# Varying a nanobody against a Bacteroidota antitoxin-domain protein

The surface covered by this nanobody was a patch of largely hydrophobic helical side chains, bordered by loops and the end of the target chain. It belonged to an antitoxin Xre/MbcA/ParS-like toxin-binding domain-containing protein from Bacteroidota.

Target sequence: MIKLEQYYPGDEEWTAFSTLYRSMPQLAVLTELKNRFLDESLVYVIVGIVGDAALAWAERKIPALDHLRPVDCVGNTGLERRLKTMLMRMG

Starting nanobody (VHH) sequence: EVQLVESGGGLVQPGGSLRLSCAASGFTLDEDDTIGWVRRAPGKGEELVAFVGEGYGLTYYADSVKGRFTISADISKNTAYLQMNSLRVEDTAVYYCARGLKFRPPGITAEIWGQGTLVTVSS

Folding the sequences together gives this model.
């Protein structure tokens, strides 16, 4: 069974974590990434952690994400929680 | 005792090269660890120089070092390396190795920090 989403700490924890990244200086790549993700909180965190390579990173199969691409998690609550859990371990 | 030990710093002329090493002790590096370098130049704050976390698909270089510095990790030697080429006076700083390196606003955090190694680039 896929495991990271089982360790998701909850929406309140995610909200607190993601809010840290909203105050960062905005990168140009942030606008482009908003077109790929429905949840803007994900965009702020991804850009904040990954930086200007965020768009390319979001298209890459990631070992810790069971070789899914971050963009493949869009629109699926369980997979979005997997991605959020991974990001909280990264940042 | 868990620690990171940096080596390879020193005095070098502009255009020269150095290789920094960061040996892990008391724990084992693996693919899911992020490891990298932060530098602190005189009169400046911390700058995240480079890190790698293969399990997260992460490789990062600061714009100021892209194309000149190369980070790598050798799991079998429990050591990370920073190859620094085409060094400039602006690269002068104390370089700190860090495991679990994260950019978390407003700053940079890590689980384990090394003691730092001084790199001086001067004519």
């Amino acid at each position: 069974m896929i495991k990271l989403e089982q360790y998701y700490p909850g929406d309140e924890e995610w909200t607190a974590f993601s809010t840290l990244y909203r105050s960062m200086p905005q990168l140009a790549v942030l606008t482009e990434l908003k077109n790929r993700f429905l949840d803007e909180s994900l965009v702020y965190v991804i850009v904040g952690i990954v930086g200007d390579a965020a768009l390319a990173w979001a298209e890459r199969k990631i070992p810790a994400l069971d070789h899914l691409r971050p963009v493949d998690c869009v629109g699926n609550t369980g997979l979005e929680r997997r991605l959020k859990t991974m990001l909280m371990r990264m940042g | 005792e868990v620690q990171l030990v940096e080596s390879g710093g020193g005095l070098v002329q502009p255009g020269g090269s150095l290789r920094l090493s960061c040996a892990a002790s008391g724990f084992t590096l693996d693919e899911d660890d992020t490891i990298g370098w932060v530098r602190r130049a005189p009169g400046k704050g911390e700058e995240l120089v480079a890190f790698v976390g293969e399990g997260y698909g992460l490789t990062y270089y600061a714009d100021s070092v892209k194309g000149r510095f190369t980070i790598s990790a050798d799991i079998s030697k429990n050591t990370a390396y920073l190859q620094m080429n085409s060094l400039r006076v602006e690269d002068t700083a104390v370089y700190y190795c860090a495991r679990g390196l994260k950019f978390r606003p407003p700053g940079i955090t890590a689980e384990i920090w090394g003691q730092g190694t001084l790199v001086t680039v001067s004519s």

All structures were modelled, and every effect on binding was predicted from them rather than measured. Residues are numbered sequentially along each chain, not by an antibody scheme. Each mutant was made from, and compared with, the best design up to that point, called the working design.

## Leu58Trp

The Leu58Trp mutant was predicted to bind less strongly. Leu58, in the binder's CDR2 loop, had rested against target Met90, whereas the tryptophan could not be placed reliably. Its double ring may have been too bulky for the site, and leucine was kept.

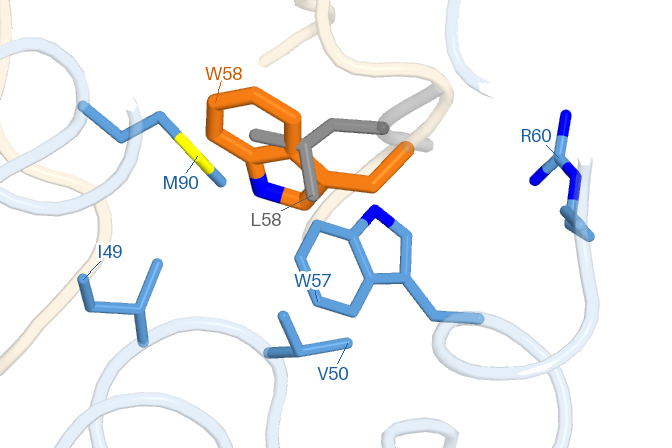
Leu58Trp near target Val50, Trp57 and Met90, with the old side chain gray, the new one orange and target residues blue. These views use one predicted model apiece and draw its polar contacts as dashes; only those that persist from model to model count as bonds in the text.

## Pro105Gly

With Pro105Gly, the nanobody was expected to bind about as before. The CDR3 proline had lain against target Tyr21 and Met24, while glycine only grazed Leu20. Binder Arg104 also lost its contact with target Phe17 and its hydrogen bond to Gly91. These losses did not explain the even result, and the working design was unchanged.

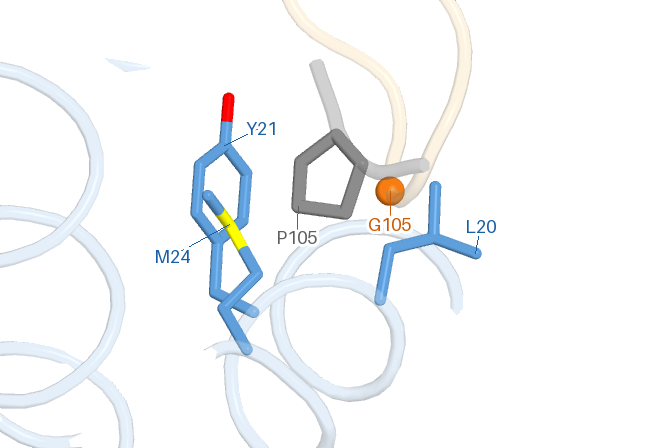
Pro105Gly beside target Leu20, Tyr21 and Met24.

## Gly55Val + Pro106Gly + Gly107Pro

Introduced together, Gly55Val + Pro106Gly + Gly107Pro tightened predicted binding. In CDR2, Val55 kept the main-chain hydrogen bond to target Ala64 and added side-chain packing against it. CDR3 positions 106 and 107 had no lasting target contact before or after. Nearby, binder Phe103 gained contact with target Ile49, while binder Arg104 left target Phe17 and Leu20.

Either the added packing or a reshaped CDR3 could have helped, so no single mutation could be credited. All three entered the working design.

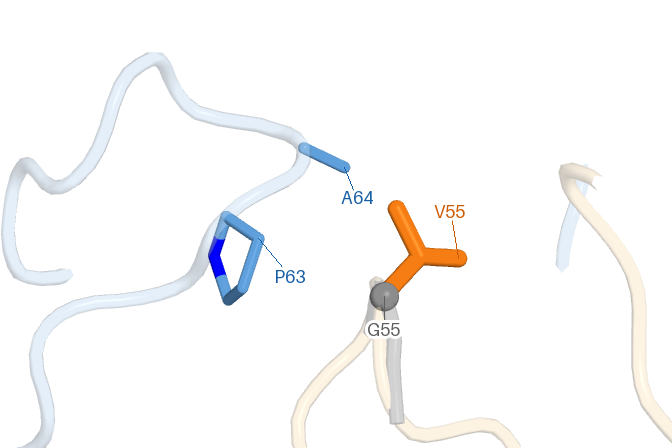
Gly55Val beside target Pro63 and Ala64.

## Arg104Trp

For Arg104Trp, computed binding deteriorated sharply. The CDR3 arginine had donated a hydrogen bond to the backbone of Gly91, the last residue of the target chain, and tryptophan found no dependable position. A flexible, positively charged donor plausibly suited this chain end better than a rigid ring. Arginine stayed.

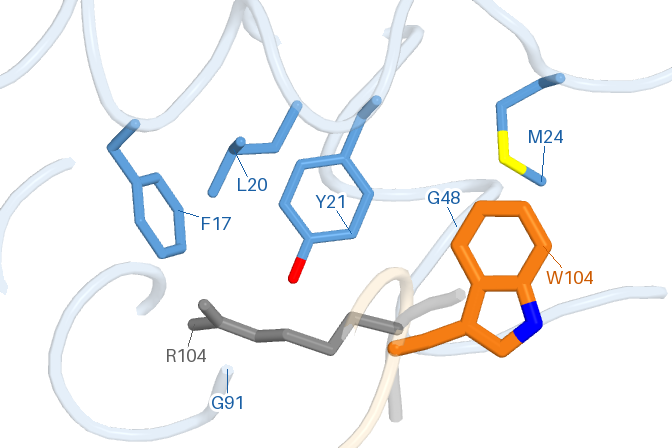
Arg104Trp among target Phe17, Leu20, Tyr21 and Gly91.

## Val55Met

The Val55Met mutant was predicted to bind about as strongly as the working design. Methionine preserved the main-chain hydrogen bond to target Ala64 but shifted its packing from that residue to neighbouring Pro63. One nonpolar contact apparently substituted for another, and valine was retained.

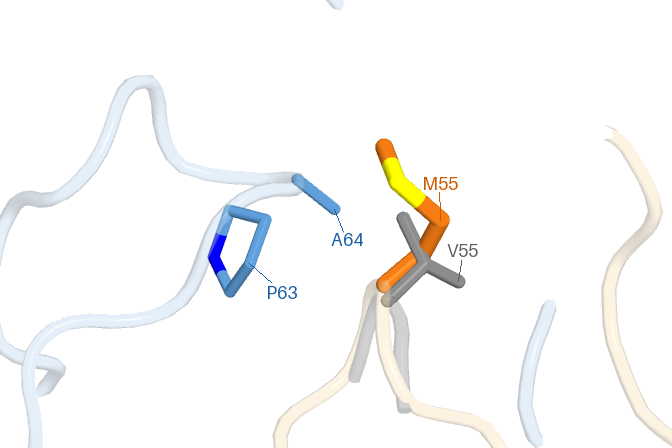
Val55Met next to target Pro63 and Ala64.

## Lys102Tyr

Carrying Lys102Tyr, the nanobody was expected to bind less readily. Lys102 in CDR3 had hydrogen-bonded to the backbone of target Arg89 and leaned on Gly91. Tyrosine exchanged these interactions for contact with target Met90. The ring seemingly could not compensate for an amine able to reach the backbone, so lysine remained.

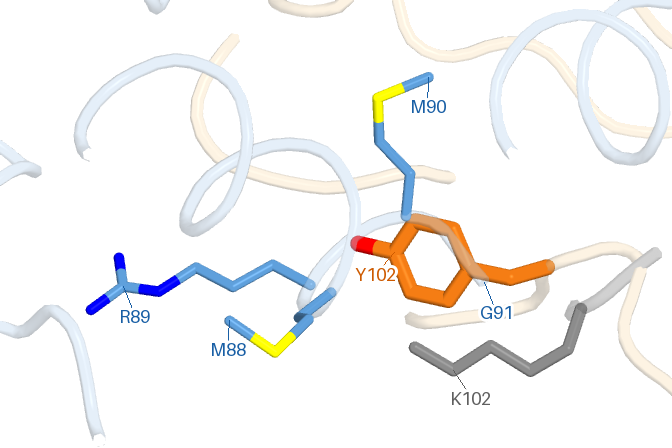
Lys102Tyr alongside target Arg89, Met90 and Gly91.

## Tyr56Ile

Built into the working design, Tyr56Ile loosened modelled binding. The CDR2 tyrosine had spanned target Ala64, Met86 and Met90. Isoleucine kept the hydrogen bond from its backbone to target Trp57 but packed only against Met90, with which binder Leu58 lost contact. The shorter, branched side chain probably covered too little of this nonpolar patch. Tyrosine was kept.

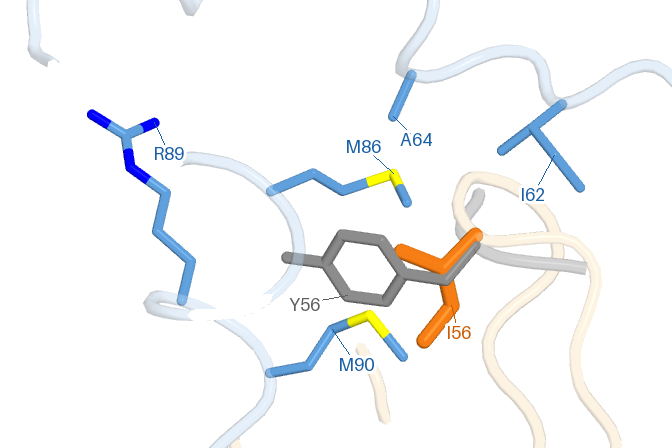
Tyr56Ile with target Ala64, Met86 and Met90.

## Pro105Gly in the Val55, Gly106, Pro107 background

When Pro105Gly was tried again, predicted binding declined. Proline's contact with target Met24 gave way to a glancing touch on Tyr21. Binder Arg104 gained contact with target Phe17 and a main-chain hydrogen bond to Gly91, but binder Lys102 lost its bond to target Arg89.

The same mutation had been roughly neutral earlier. With glycine now at binder position 106, another beside it may have left CDR3 too flexible. Pro105 stayed.

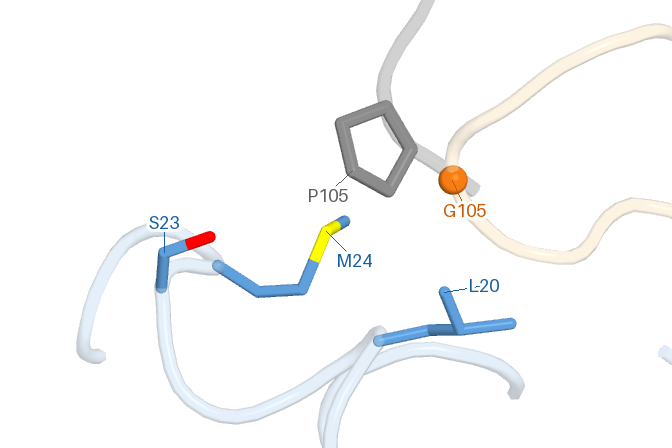
Pro105Gly near target Leu20, Ser23 and Met24.

## Tyr56Ala + Leu58Phe + Arg104Tyr

The Tyr56Ala + Leu58Phe + Arg104Tyr mutant was predicted to bind far less strongly and was set aside. None of the new residues could be located with confidence. The changes removed the binder's Tyr56 ring, enlarged a leucine lying against target Val50 and Met90, and replaced the arginine bonded to target Gly91. Their separate costs could not be assigned.

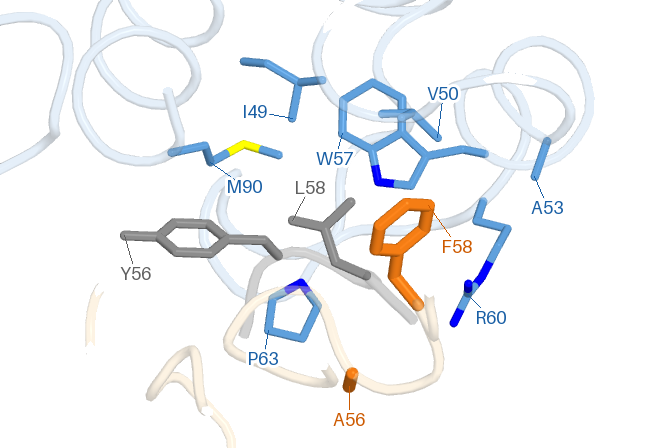
Tyr56Ala and Leu58Phe, laid onto the earlier design's pose, near target Val50, Trp57 and Met90.

## Leu58Phe + Phe103Leu + Arg104Leu

With Leu58Phe + Phe103Leu + Arg104Leu, the nanobody was expected to bind much less readily. Binder Phe103 had sat against target Gly48 and Ile49, and the placement of all three replacements was uncertain. Leucine at 104 could not supply arginine's side-chain hydrogen bond, although altered shapes at 58 and 103 may also have mattered. None was adopted.

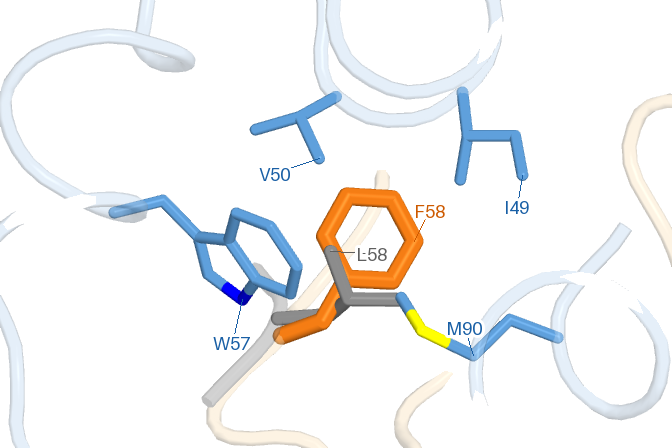
Leu58Phe among target Ile49, Val50, Trp57 and Met90.

## Glu54Ile

Engineered into CDR2, Glu54Ile greatly tightened predicted binding and was carried forward. Both glutamate and isoleucine merely brushed target Pro63, so direct contacts did not explain the gain. Elsewhere, target Met90 lost contact with binder Leu58 and gained it with binder Phe103. Removing a charge, or adding a β-branched residue that restricts the backbone, may have changed how the loops settled.

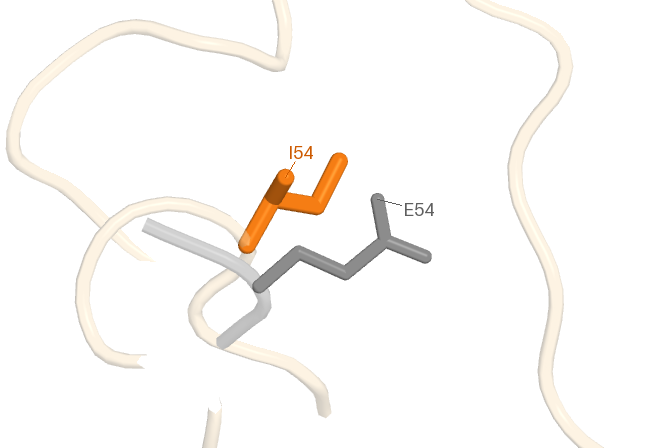
Glu54Ile, with no target residue close enough to be drawn.

## Gly57Glu + Leu58Lys + Lys102Asp

For Gly57Glu + Leu58Lys + Lys102Asp, computed binding fell steeply, and the mutant was dropped. The binder's Gly57 backbone had bonded to target Arg60, its Leu58 had touched target Val50, and its Lys102 had bonded to target Arg89. No replacement took a well-defined position. Possible causes included a charge placed on a hydrophobic surface and aspartate's inability to donate a hydrogen bond to a backbone carbonyl.

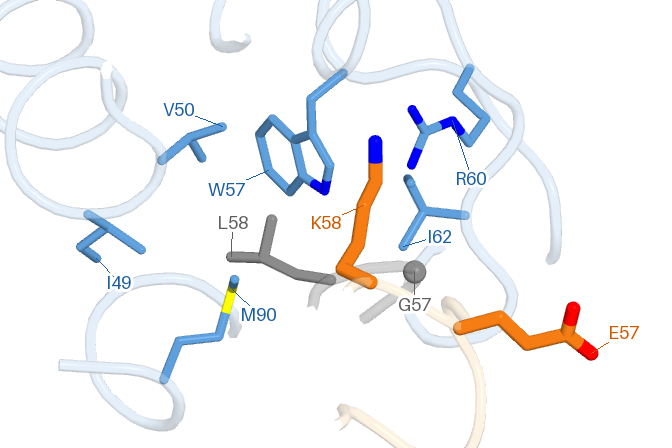
Gly57Glu and Leu58Lys, laid onto the earlier design's pose, near target Val50, Trp57 and Arg60.

## Asp32Pro + Tyr56Leu + Arg104Gln

The Asp32Pro + Tyr56Leu + Arg104Gln mutant was predicted to bind far more weakly. In the working design, Asp32 of CDR1 formed a salt bridge with target Arg89. The mutant gave up that charge, the aromatic ring at 56 and the arginine that reached target Gly91. The new residues were not modelled reliably enough to identify the costliest change, and none was kept.

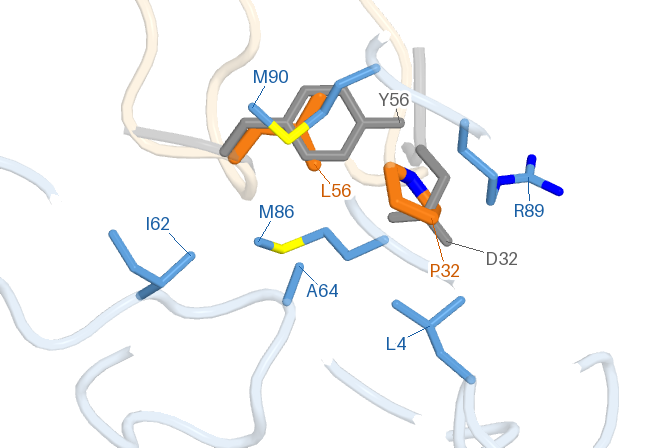
Asp32Pro and Tyr56Leu with target Ala64, Met86, Arg89 and Met90.

## Phe103Trp

Bearing Phe103Trp, the nanobody was expected to bind far less readily. Phenylalanine had nestled against target Ile49 and Met90, with a main-chain hydrogen bond to the latter. Tryptophan kept the Ile49 contact and formed hydrogen bonds to target Tyr21 and Gly48, but lost its hold on Met90. The salt bridge from binder Asp32 also disappeared, while binder Leu58 regained target Met90.

The larger ring probably displaced CDR3 at a cost that the new hydrogen bonds did not repay. Phenylalanine remained.

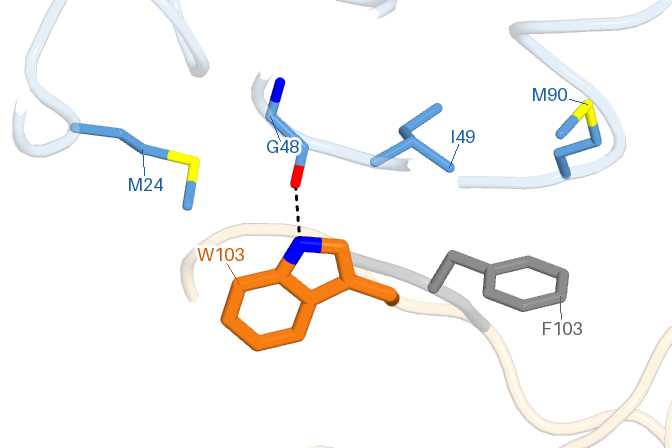
Phe103Trp among target Met24, Gly48, Ile49 and Met90.

## Val55Phe + Gly57Tyr + Pro105Phe

Added to the working design, Val55Phe + Gly57Tyr + Pro105Phe loosened predicted binding. The binder's new rings all found partners: Phe55 met target Pro63, Tyr57 met target Arg60, Ile62 and Pro63, and Phe105 met target Leu20, Tyr21 and Met24. Binder Leu58 and Arg104 gained contacts too.

However, binder residues 57, 102 and 103 lost their hydrogen bonds to target Arg60, Arg89 and Met90, respectively, and binder Phe103 left target Ile49. The broader packing seemingly disturbed more valuable interactions, and the mutant was not retained.

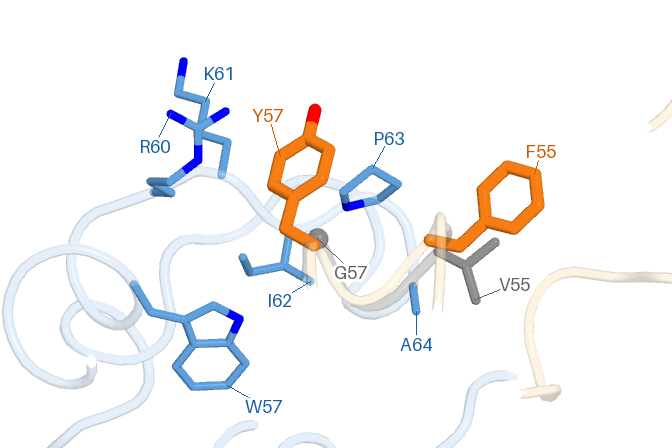
Val55Phe and Gly57Tyr along target Arg60, Ile62, Pro63 and Ala64.

## Gly57Ala

With Gly57Ala, computed binding improved, and the mutation joined the working design. Alanine kept the hydrogen bond from its backbone to target Arg60 and added no contact. Binder Asp32 lost its salt bridge and binder Arg104 left target Tyr21, so the contacts did not account for the gain. Alanine allows fewer backbone conformations than glycine and may have steadied CDR2.

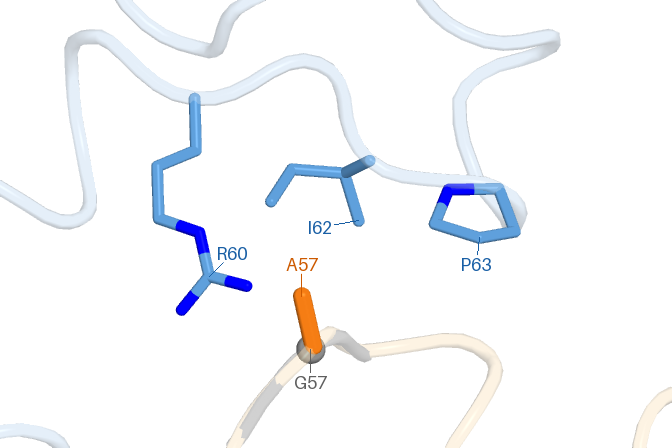
Gly57Ala beside target Arg60, Ile62 and Pro63.

## Ile54Trp + Phe103Trp + Arg104Asn

The Ile54Trp + Phe103Trp + Arg104Asn mutant was predicted to bind much less strongly and was discarded. Binder Trp54 only skimmed target Pro63, as isoleucine had. Binder Trp103 held target Ile49 but lost Met90, and binder Asn104 touched target Tyr21 in place of Gly91. The binder's Lys102 also lost its bond to target Arg89, while its Pro105 gained target Leu20 and Tyr21.

CDR3 thus appeared to slide away from the target's chain end. Phe103Trp had been costly alone, but the other mutations may have contributed.

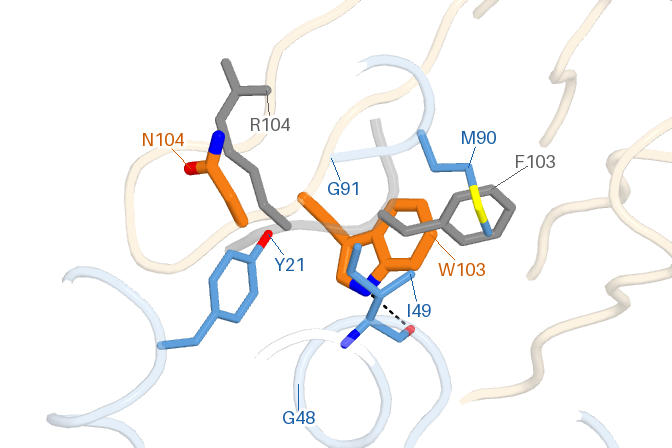
Phe103Trp and Arg104Asn near target Tyr21, Ile49, Met90 and Gly91.

## Tyr56Pro

With Tyr56Pro, the nanobody was expected to bind far less readily, and the proline had no trustworthy placement. Proline lacks the aromatic ring that had covered target Ala64, Met86 and Met90. It also constrains the backbone, which here had hydrogen-bonded to target Trp57. That might explain why it fared worse than isoleucine had. Tyrosine was retained.

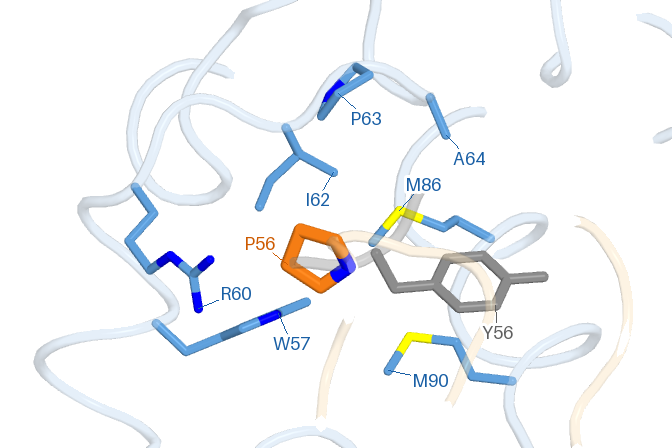
Tyr56Pro among target Trp57, Ala64, Met86 and Met90.

## Glu54Ile + Gly55Val + Gly57Ala + Pro106Gly + Gly107Pro

The best design of the series carried these five mutations. It was predicted to bind far better than the starting nanobody, and its interface was modelled with confidence.

Final sequence: EVQLVESGGGLVQPGGSLRLSCAASGFTLDEDDTIGWVRRAPGKGEELVAFVGIVYALTYYADSVKGRFTISADISKNTAYLQMNSLRVEDTAVYYCARGLKFRPGPITAEIWGQGTLVTVSS

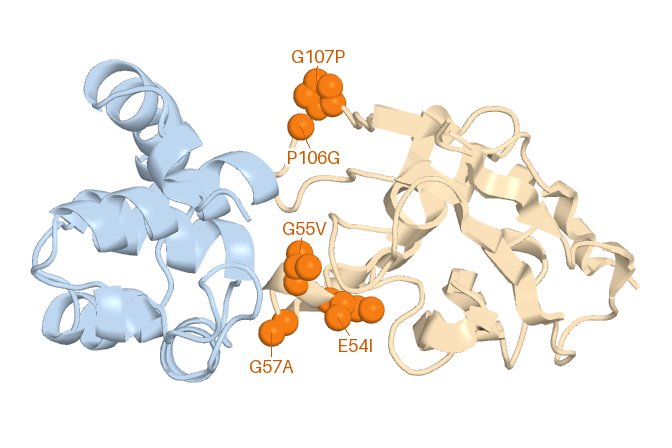
The whole final complex, with the target pale blue, the binder pale orange and the side chains that differ from the start as orange spheres.

## What this target wants from a binder

In CDR2, the predictions favored a backbone at positions 55 to 57 that hydrogen-bonded to target Ala64, Trp57 and Arg60. They preferred tyrosine at 56, spread over target Ala64, Met86 and Met90, and leucine at 58, against target Val50 and Trp57. Isoleucine outperformed glutamate at 54, and alanine outperformed glycine at 57, both apparently by indirect means. Valine and methionine served about equally at 55.

In CDR3, they favored a close hold on the target's chain end. Lysine at 102 and arginine at 104 supplied long hydrogen-bond donors for the backbone of target Arg89 and Gly91, while phenylalanine at 103 fitted against target Ile49 and Met90. Proline at 105 lay against target Met24 and was preferred to glycine in the later background.

The changes to avoid, by these predictions, were tryptophan at binder positions 58, 103 or 104, tyrosine at 102, and loss of the aromatic ring at 56, especially to proline. Extra bulk was disfavored when its new contacts came at the expense of the hydrogen bonds to the target's last few residues.